This site on a GTP-binding protein from Cytophagales poses a mixed chemical problem: it consists mostly of loops in which acidic side chains sit among hydrophobic ones. A binder must cover the nonpolar groups without leaving buried charges or backbone groups unpaired.

Target sequence: MKEKRKNLLKYAGEISSPVIKQDDIKKWESDAVKSVNDHFAQKFNEIKNEYSKLIDEFKWNDLVYKSNYSFKPIQGKTYHLYQKEDEKKSLFLSIIGPDEWDMLYIGSFNLMSNNKWEKIDE

Starting antibody Fv: VH: QVQLQETGGGLVQPGGSMKISCVTSGFTLSKYAMSWVRQSPGKGLEWVAEIRRKYKDYTTYYAPSVKGRFTVSRDDSQNMVYLQMNNLRAEDTGIYYCAQGSLDSPAMEYWGQGTTVTVSS VL: DIVLTQTPLTLPVSPGQRATISCRASQSLGDDGPLLFNWYQQKPGQPPKLLVHAASTLASGVPARFSGSGSGTDFTLTIHPVEPEDFATYYCQQKHKRLTTFGGGTKLEIK

This is the structural model for those sequences.
Amino acid sequence: MKEKRKNLLKYAGEISSPVIKQDDIKKWESDAVKSVNDHFAQKFNEIKNEYSKLIDEFKWNDLVYKSNYSFKPIQGKTYHLYQKEDEKKSLFLSIIGPDEWDMLYIGSFNLMSNNKWEKIDE
Amino acid sequence: QVQLQETGGGLVQPGGSMKISCVTSGFTLSKYAMSWVRQSPGKGLEWVAEIRRKYKDYTTYYAPSVKGRFTVSRDDSQNMVYLQMNNLRAEDTGIYYCAQGSLDSPAMEYWGQGTTVTVSS
Amino acid sequence: DIVLTQTPLTLPVSPGQRATISCRASQSLGDDGPLLFNWYQQKPGQPPKLLVHAASTLASGVPARFSGSGSGTDFTLTIHPVEPEDFATYYCQQKHKRLTTFGGGTKLEIK
Repeated sequence: MKEKRKNLLKYAGEISSPVIKQDDIKKWESDAVKSVNDHFAQKFNEIKNEYSKLIDEFKWNDLVYKSNYSFKPIQGKTYHLYQKEDEKKSLFLSIIGPDEWDMLYIGSFNLMSNNKWEKIDE
Repeated sequence: QVQLQETGGGLVQPGGSMKISCVTSGFTLSKYAMSWVRQSPGKGLEWVAEIRRKYKDYTTYYAPSVKGRFTVSRDDSQNMVYLQMNNLRAEDTGIYYCAQGSLDSPAMEYWGQGTTVTVSS
Repeated sequence: DIVLTQTPLTLPVSPGQRATISCRASQSLGDDGPLLFNWYQQKPGQPPKLLVHAASTLASGVPARFSGSGSGTDFTLTIHPVEPEDFATYYCQQKHKRLTTFGGGTKLEIK
């Protein structure tokens, strides 16, 4: 980026001469720029992954809080989200797991102490 | 209205085989788990077998007293549930009900009128 | 296998009184998962009818005079007040690790 103007040896130069090894400087700059670009790409990917996780967490919480439940969920307990096979395709929570009946299963969630629903992978 | 009708019962000798059927109507069979429950004067109600819907891979479960001898199956396109009973014993005698699994709980909500199986020499 | 023991085997009551039917499980239910415990009513010549699921939730169309309670090993079905149409046999039922068992039945009789 910057040091194209520094293609001279100190003042030995060509006086300076010149021995400005144009190919050596270009190779160093190319390698250095690639290394810097790789660093920023890695940081971008880390941020992208964290953003994706946050969006997923929001989607699950929005879905669970919009579902039907006629009880007050208990923190630390696991609940299961299902879809009814009706015209509205209503969602509901139940303590009954997917191995105990034949409702259309969406996922299992634990209510955390901060009232965030955490999806349990099975 | 949900209707379940068991058929195919009768007299069979010990060691024999019999297949009974449940004809269903008034609901979409493919959305439900289905069960067989039998009843005898001496033992009351005894669960026999369960078969889950296609979405659950038609998974089956059996009471220990019949496991290895009985096979539950279904044909959703014909609204039929079957129970193949092999190596029958006197203690298998009773009225056999088919029952529809509930959508509100893991329970048997609707029952047929039953078919009588008698295992006697 | 989980054994369900119902008491009494026969319960004579008069219409208008309270009937209490007990069901005891050979091991605690619902400790490692949901409590899958049901009550059924059966009248002579008829198939069983679901009354209560999840130990305490009334099935659709079941009158409020029926109530279920209990946890662990001890479960109760209460009928108050008993009506003439309630004279029947009552069965408890549990489901655990995908296996289902029934109690032996309690016959509610007119006193």

Numbering is sequential along each chain and follows no antibody scheme. All structures and binding effects are computed rather than measured.

## Mutant 1

Heavy-chain L103→A / light-chain P34→V alters two nonpolar contacts: the CDR-H3 leucine rests on target M103, and the CDR-L1 proline on target I95 and I96. The mutant is predicted to match the starting design, which remains the running best. Alanine only grazes the target and valine makes no steady contact, but new packing by heavy-chain D104 on target K84 may help compensate.

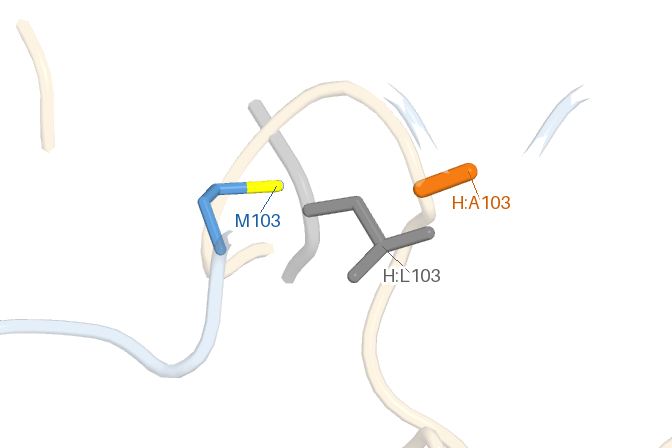
Heavy-chain L103→A beside target M103, with the old side chain gray, the new one orange and target residues blue. The close-ups each come from a single predicted structure, whose polar contacts are dashed; a bond that most other predictions lack is treated as absent in the text.

## Mutant 2

Heavy-chain L103→F / light-chain R98→P replaces the same leucine and a CDR-L3 arginine salt-bridged to target D99. The predicted outcome is a loss of affinity. No reliable pose emerges. Proline cannot form the salt bridge, but either mutation could be responsible.

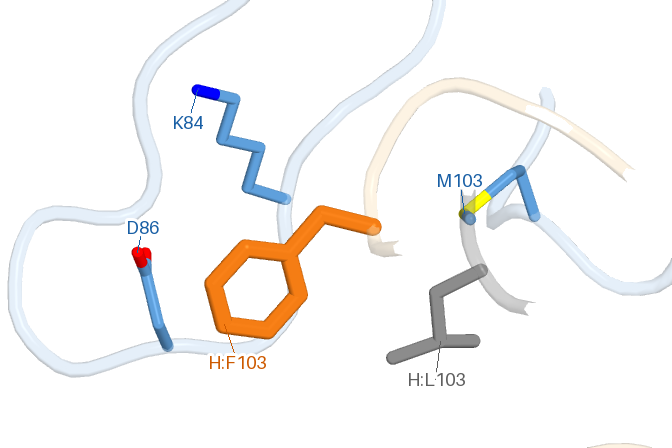
Heavy-chain L103→F with target K84, D86 and M103.

## Mutant 3

Heavy-chain A33→K lengthens a CDR-H1 residue lying against target D102. The mutation is predicted to be neutral for binding and is not kept. Lysine touches the same aspartate without forming a salt bridge, which may explain why its charge adds little.

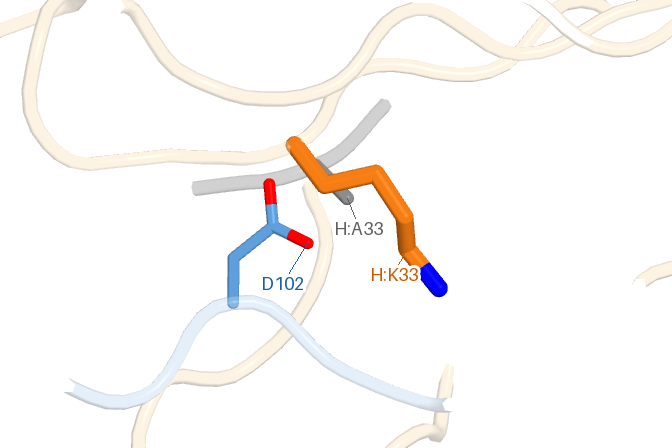
Heavy-chain A33→K beside target D102.

## Mutant 4

Heavy-chain R53→W replaces a CDR-H2 arginine that forms a salt bridge with target E85 and hydrogen bonds with target D102. The mutant is expected to bind far more loosely. It cannot be placed with confidence; a bulky, neutral ring probably cannot reproduce that polar network.

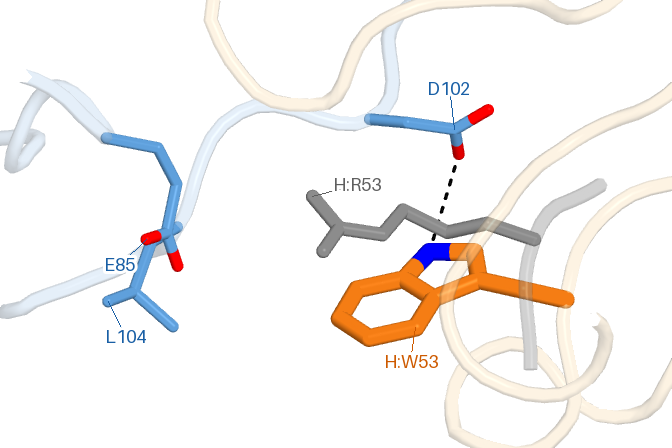
Heavy-chain R53→W with target E85, D102 and L104.

## Mutant 5

Heavy-chain L103→Q substitutes an amide for the leucine on target M103. Modelled in the complex, this is seemingly a stronger binder, and it becomes the running best. Glutamine keeps the same packing, so the contacts do not explain the gain. A polar tip may better suit the charged surroundings.

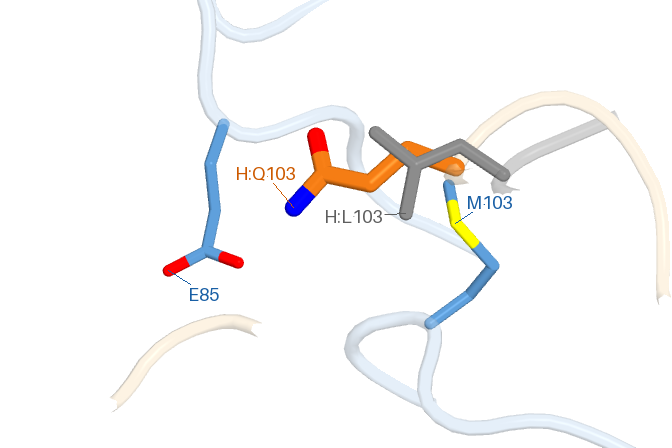
Heavy-chain L103→Q with target E85 and M103.

## Mutant 6

Heavy-chain S105→R / light-chain D32→G changes a serine that grazes target W101 and an aspartate that touches target I95, near the like charge of target E100. With both introduced, predicted binding stays about the same, and neither is kept. Both new residues make only marginal contact. Gains elsewhere, including a salt bridge from light-chain D31 to target K77, may offset lost packing.

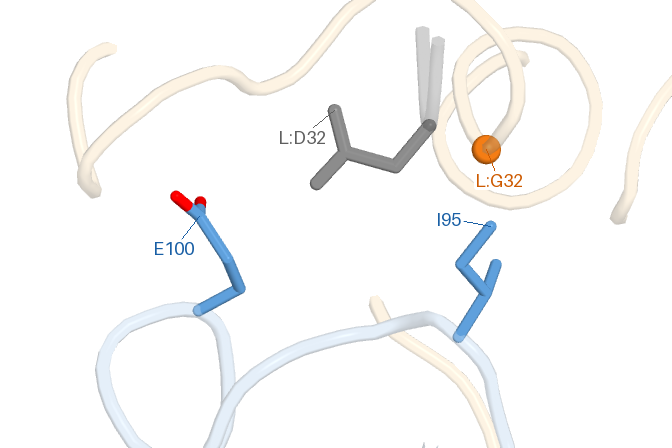
Light-chain D32→G with target I95 and E100.

## Mutant 7

Heavy-chain Y55→Q / P106→E removes two rings. The CDR-H2 tyrosine lies on target L104 and hydrogen-bonds to the target Y105 backbone, while the CDR-H3 proline contacts target I96 and W101. The mutant is predicted to underperform the running best by a wide margin. No dependable pose results, though lost hydrophobic packing at either position is a plausible cause.

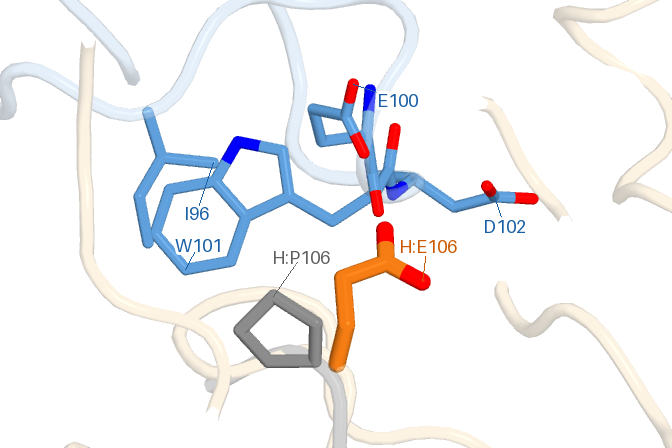
Heavy-chain P106→E, laid onto the earlier design's pose, with target I96, E100, W101 and D102.

## Mutant 8

Heavy-chain D104→E / light-chain K95→R preserves both charges. In the running best, the CDR-H3 aspartate skims target K84 and W101, and the CDR-L3 lysine skims target E100. The prediction is a gain of affinity, and both mutations are carried forward. Arginine hydrogen-bonds to the target E100 backbone, while glutamate stays peripheral. That bond may contribute, but neither mutation is tested alone.

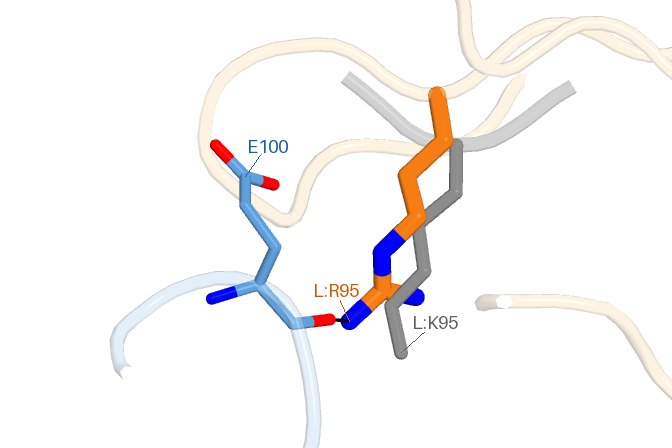
Light-chain K95→R beside target E100.

## Mutant 9

Heavy-chain Y55→W enlarges the aromatic residue that contacts target L104 and the target Y105 backbone. The mutation is predicted to be detrimental to binding. Tryptophan keeps the packing but loses the hydrogen bond, suggesting that tyrosine's hydroxyl matters alongside its ring.

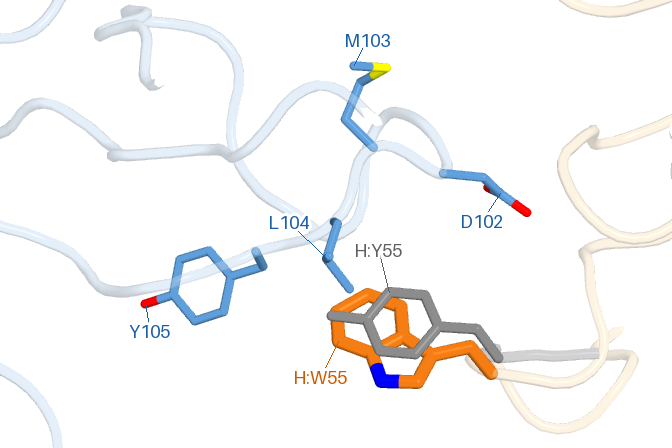
Heavy-chain Y55→W with target D102, M103, L104 and Y105.

## Mutant 10

Heavy-chain P106→D replaces the proline now nestled against target I96, E100 and W101. In the model, this mutant binds more loosely. Aspartate scarcely reaches those residues. A carboxylate probably suits this hydrophobic and acidic patch poorly, consistent with mutant 7.

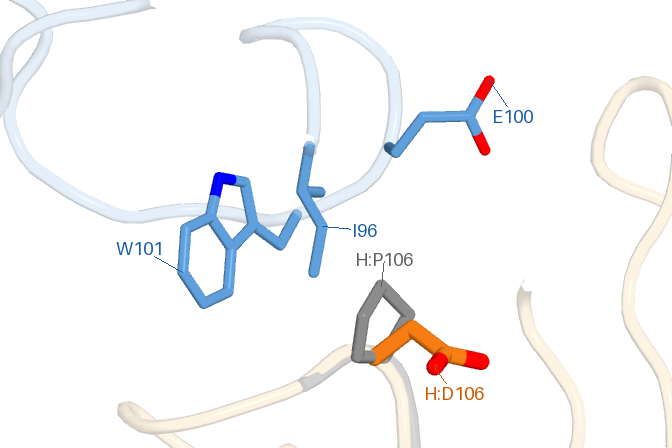
Heavy-chain P106→D with target I96, E100 and W101.

## Mutant 11

Heavy-chain R52→K changes a CDR-H2 arginine that pairs with target D102 and hydrogen-bonds to the backbone of target P98 and W101. The modelled mutant appears to be a weaker binder. Lysine instead bonds to the target D99 backbone, and despite some new contacts elsewhere, heavy-chain R53 loses its hydrogen bonds to target D102. Charge alone seems insufficient without arginine's branched array of donors.

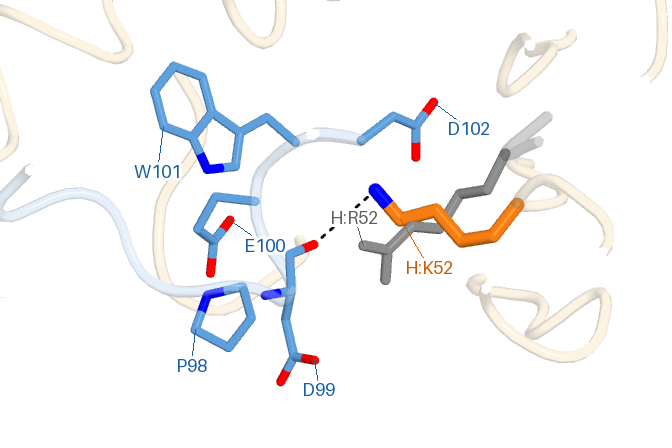
Heavy-chain R52→K with target residues P98 through D102.

## Mutant 12

Heavy-chain K31→E / light-chain L36→E / light-chain R98→Y spans three loops. The lysine contacts target E85, the leucine covers target I96 and E100, and the arginine engages target D99, E100 and D102. With all three introduced, binding is expected to weaken greatly. The pose is uncertain, but removing two positive charges and adding two negative ones plausibly repels this acidic surface.

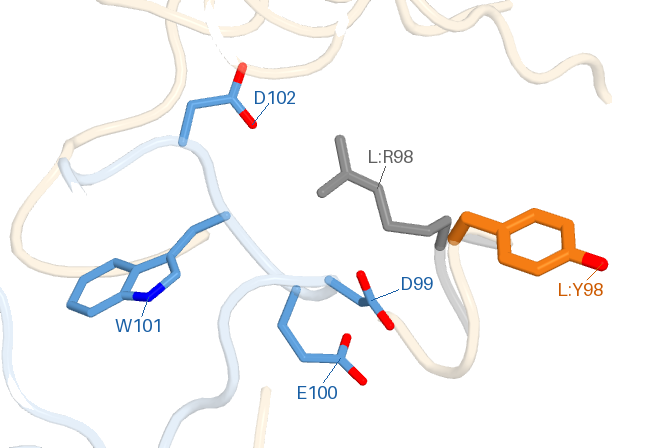
Light-chain R98→Y, laid onto the earlier design's pose, with target D99, E100, W101 and D102.

## Mutant 13

Heavy-chain A33→K / K56→Y / S105→F alters every heavy-chain CDR. K56 hydrogen-bonds to the target P98 backbone, while the alanine lightly touches target D102 and the serine target I96 and W101. The mutant is predicted to outbind the running best and replaces it.

Tyrosine lies against target D102 and Y105 and bonds to the backbone of target M103 and Y105. Phenylalanine covers target I96, and the new lysine bonds to the target E100 backbone. The neutral result for A33→K in mutant 3 hints that the aromatic residues contribute, but the background differs and individual effects remain unresolved.

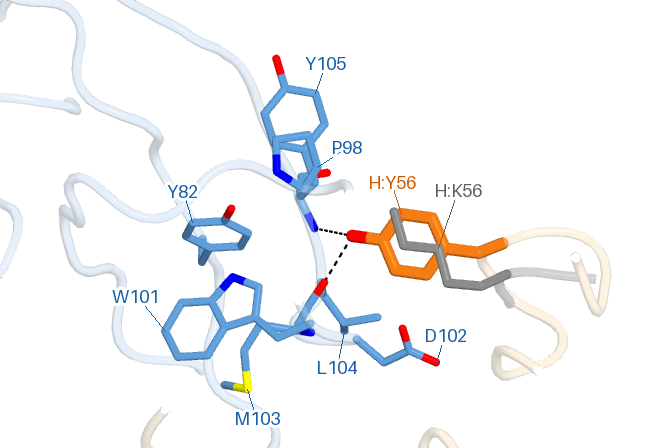
Heavy-chain K56→Y with target residues including P98, D102, M103 and Y105.

## Mutant 14

Heavy-chain K31→F / light-chain L36→D changes residues resting on target E85 and E100, respectively. The computed outcome is a large loss of affinity. Phenylalanine retains its contact, but aspartate sits near the negative charge of target E100, and heavy-chain F105 loses its packing on target I96. Repulsion is a likely contributor, as in mutant 12, although both mutants also remove heavy-chain K31.

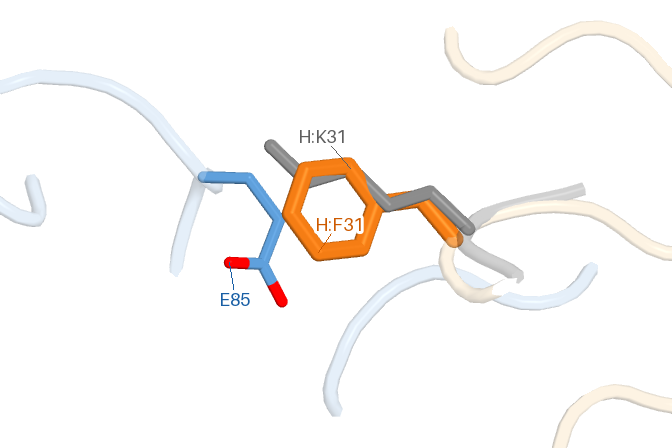
Heavy-chain K31→F beside target E85.

## Mutant 15

Heavy-chain Y32→L / heavy-chain R53→T / light-chain L36→M replaces a tyrosine grazing target D102, the arginine linking target E85 and D102, and the leucine on target E100. The combination is predicted to be strongly detrimental to binding. The new leucine has no steady contact, while methionine preserves the packing. Threonine still hydrogen-bonds to target D102, but the salt bridge to target E85 disappears, as does heavy-chain F105 packing on target I96. Together with mutant 4, this suggests that losing the arginine is costly.

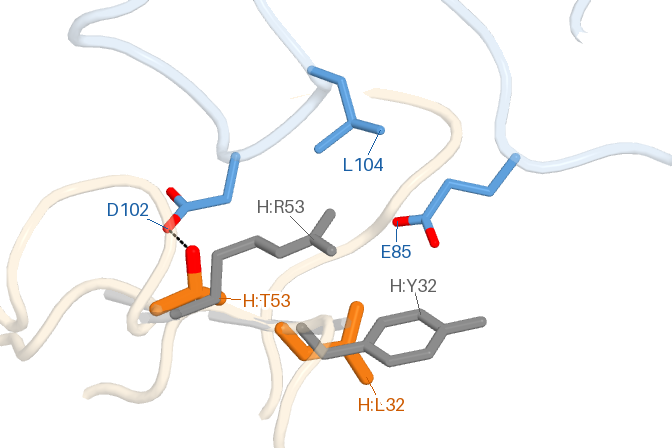
Heavy-chain R53→T / Y32→L with target E85, D102 and L104.

## The best design and the target's preferences

Mutant 13 is the overall best, carrying heavy-chain A33→K / K56→Y / L103→Q / D104→E / S105→F and light-chain K95→R. It is predicted to bind far better than the starting design, with moderate confidence in the modelled interface.

Final sequence: VH: QVQLQETGGGLVQPGGSMKISCVTSGFTLSKYKMSWVRQSPGKGLEWVAEIRRKYYDYTTYYAPSVKGRFTVSRDDSQNMVYLQMNNLRAEDTGIYYCAQGSQEFPAMEYWGQGTTVTVSS VL: DIVLTQTPLTLPVSPGQRATISCRASQSLGDDGPLLFNWYQQKPGQPPKLLVHAASTLASGVPARFSGSGSGTDFTLTIHPVEPEDFATYYCQQRHKRLTTFGGGTKLEIK

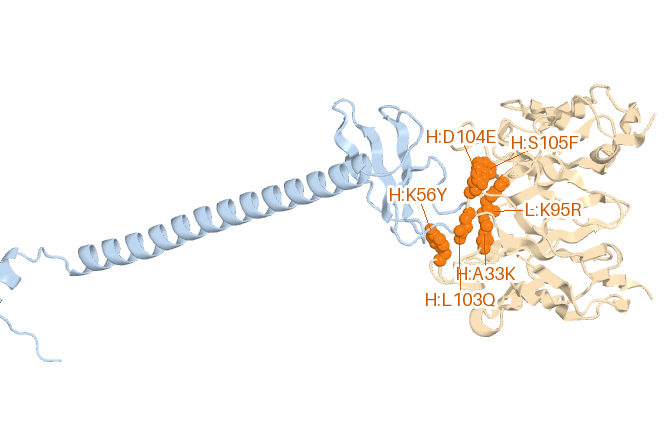
The final complex, with the target pale blue, the binder pale orange and side chains that differ from the start as orange spheres.

The predictions favor a binder that meets the target's acidic residues with positive charge and hydrogen-bonds to its loop backbone. The best-supported positions are heavy-chain R52 and R53 against target D102 and E85, heavy-chain Y55 against target L104 and Y105, and heavy-chain P106 against target I96 and W101. Glutamine is preferred to leucine at heavy-chain 103. Aromatic residues at heavy-chain 56 and 105 and arginine at light-chain 95 are favored as parts of combinations, as is retaining heavy-chain K31 and light-chain R98.

They disfavor acidic side chains facing target E100, at heavy-chain 106 and probably light-chain 36. They also disfavor seemingly conservative replacements that sacrifice existing hydrogen bonds to the target backbone, such as lysine at heavy-chain 52 or tryptophan at heavy-chain 55.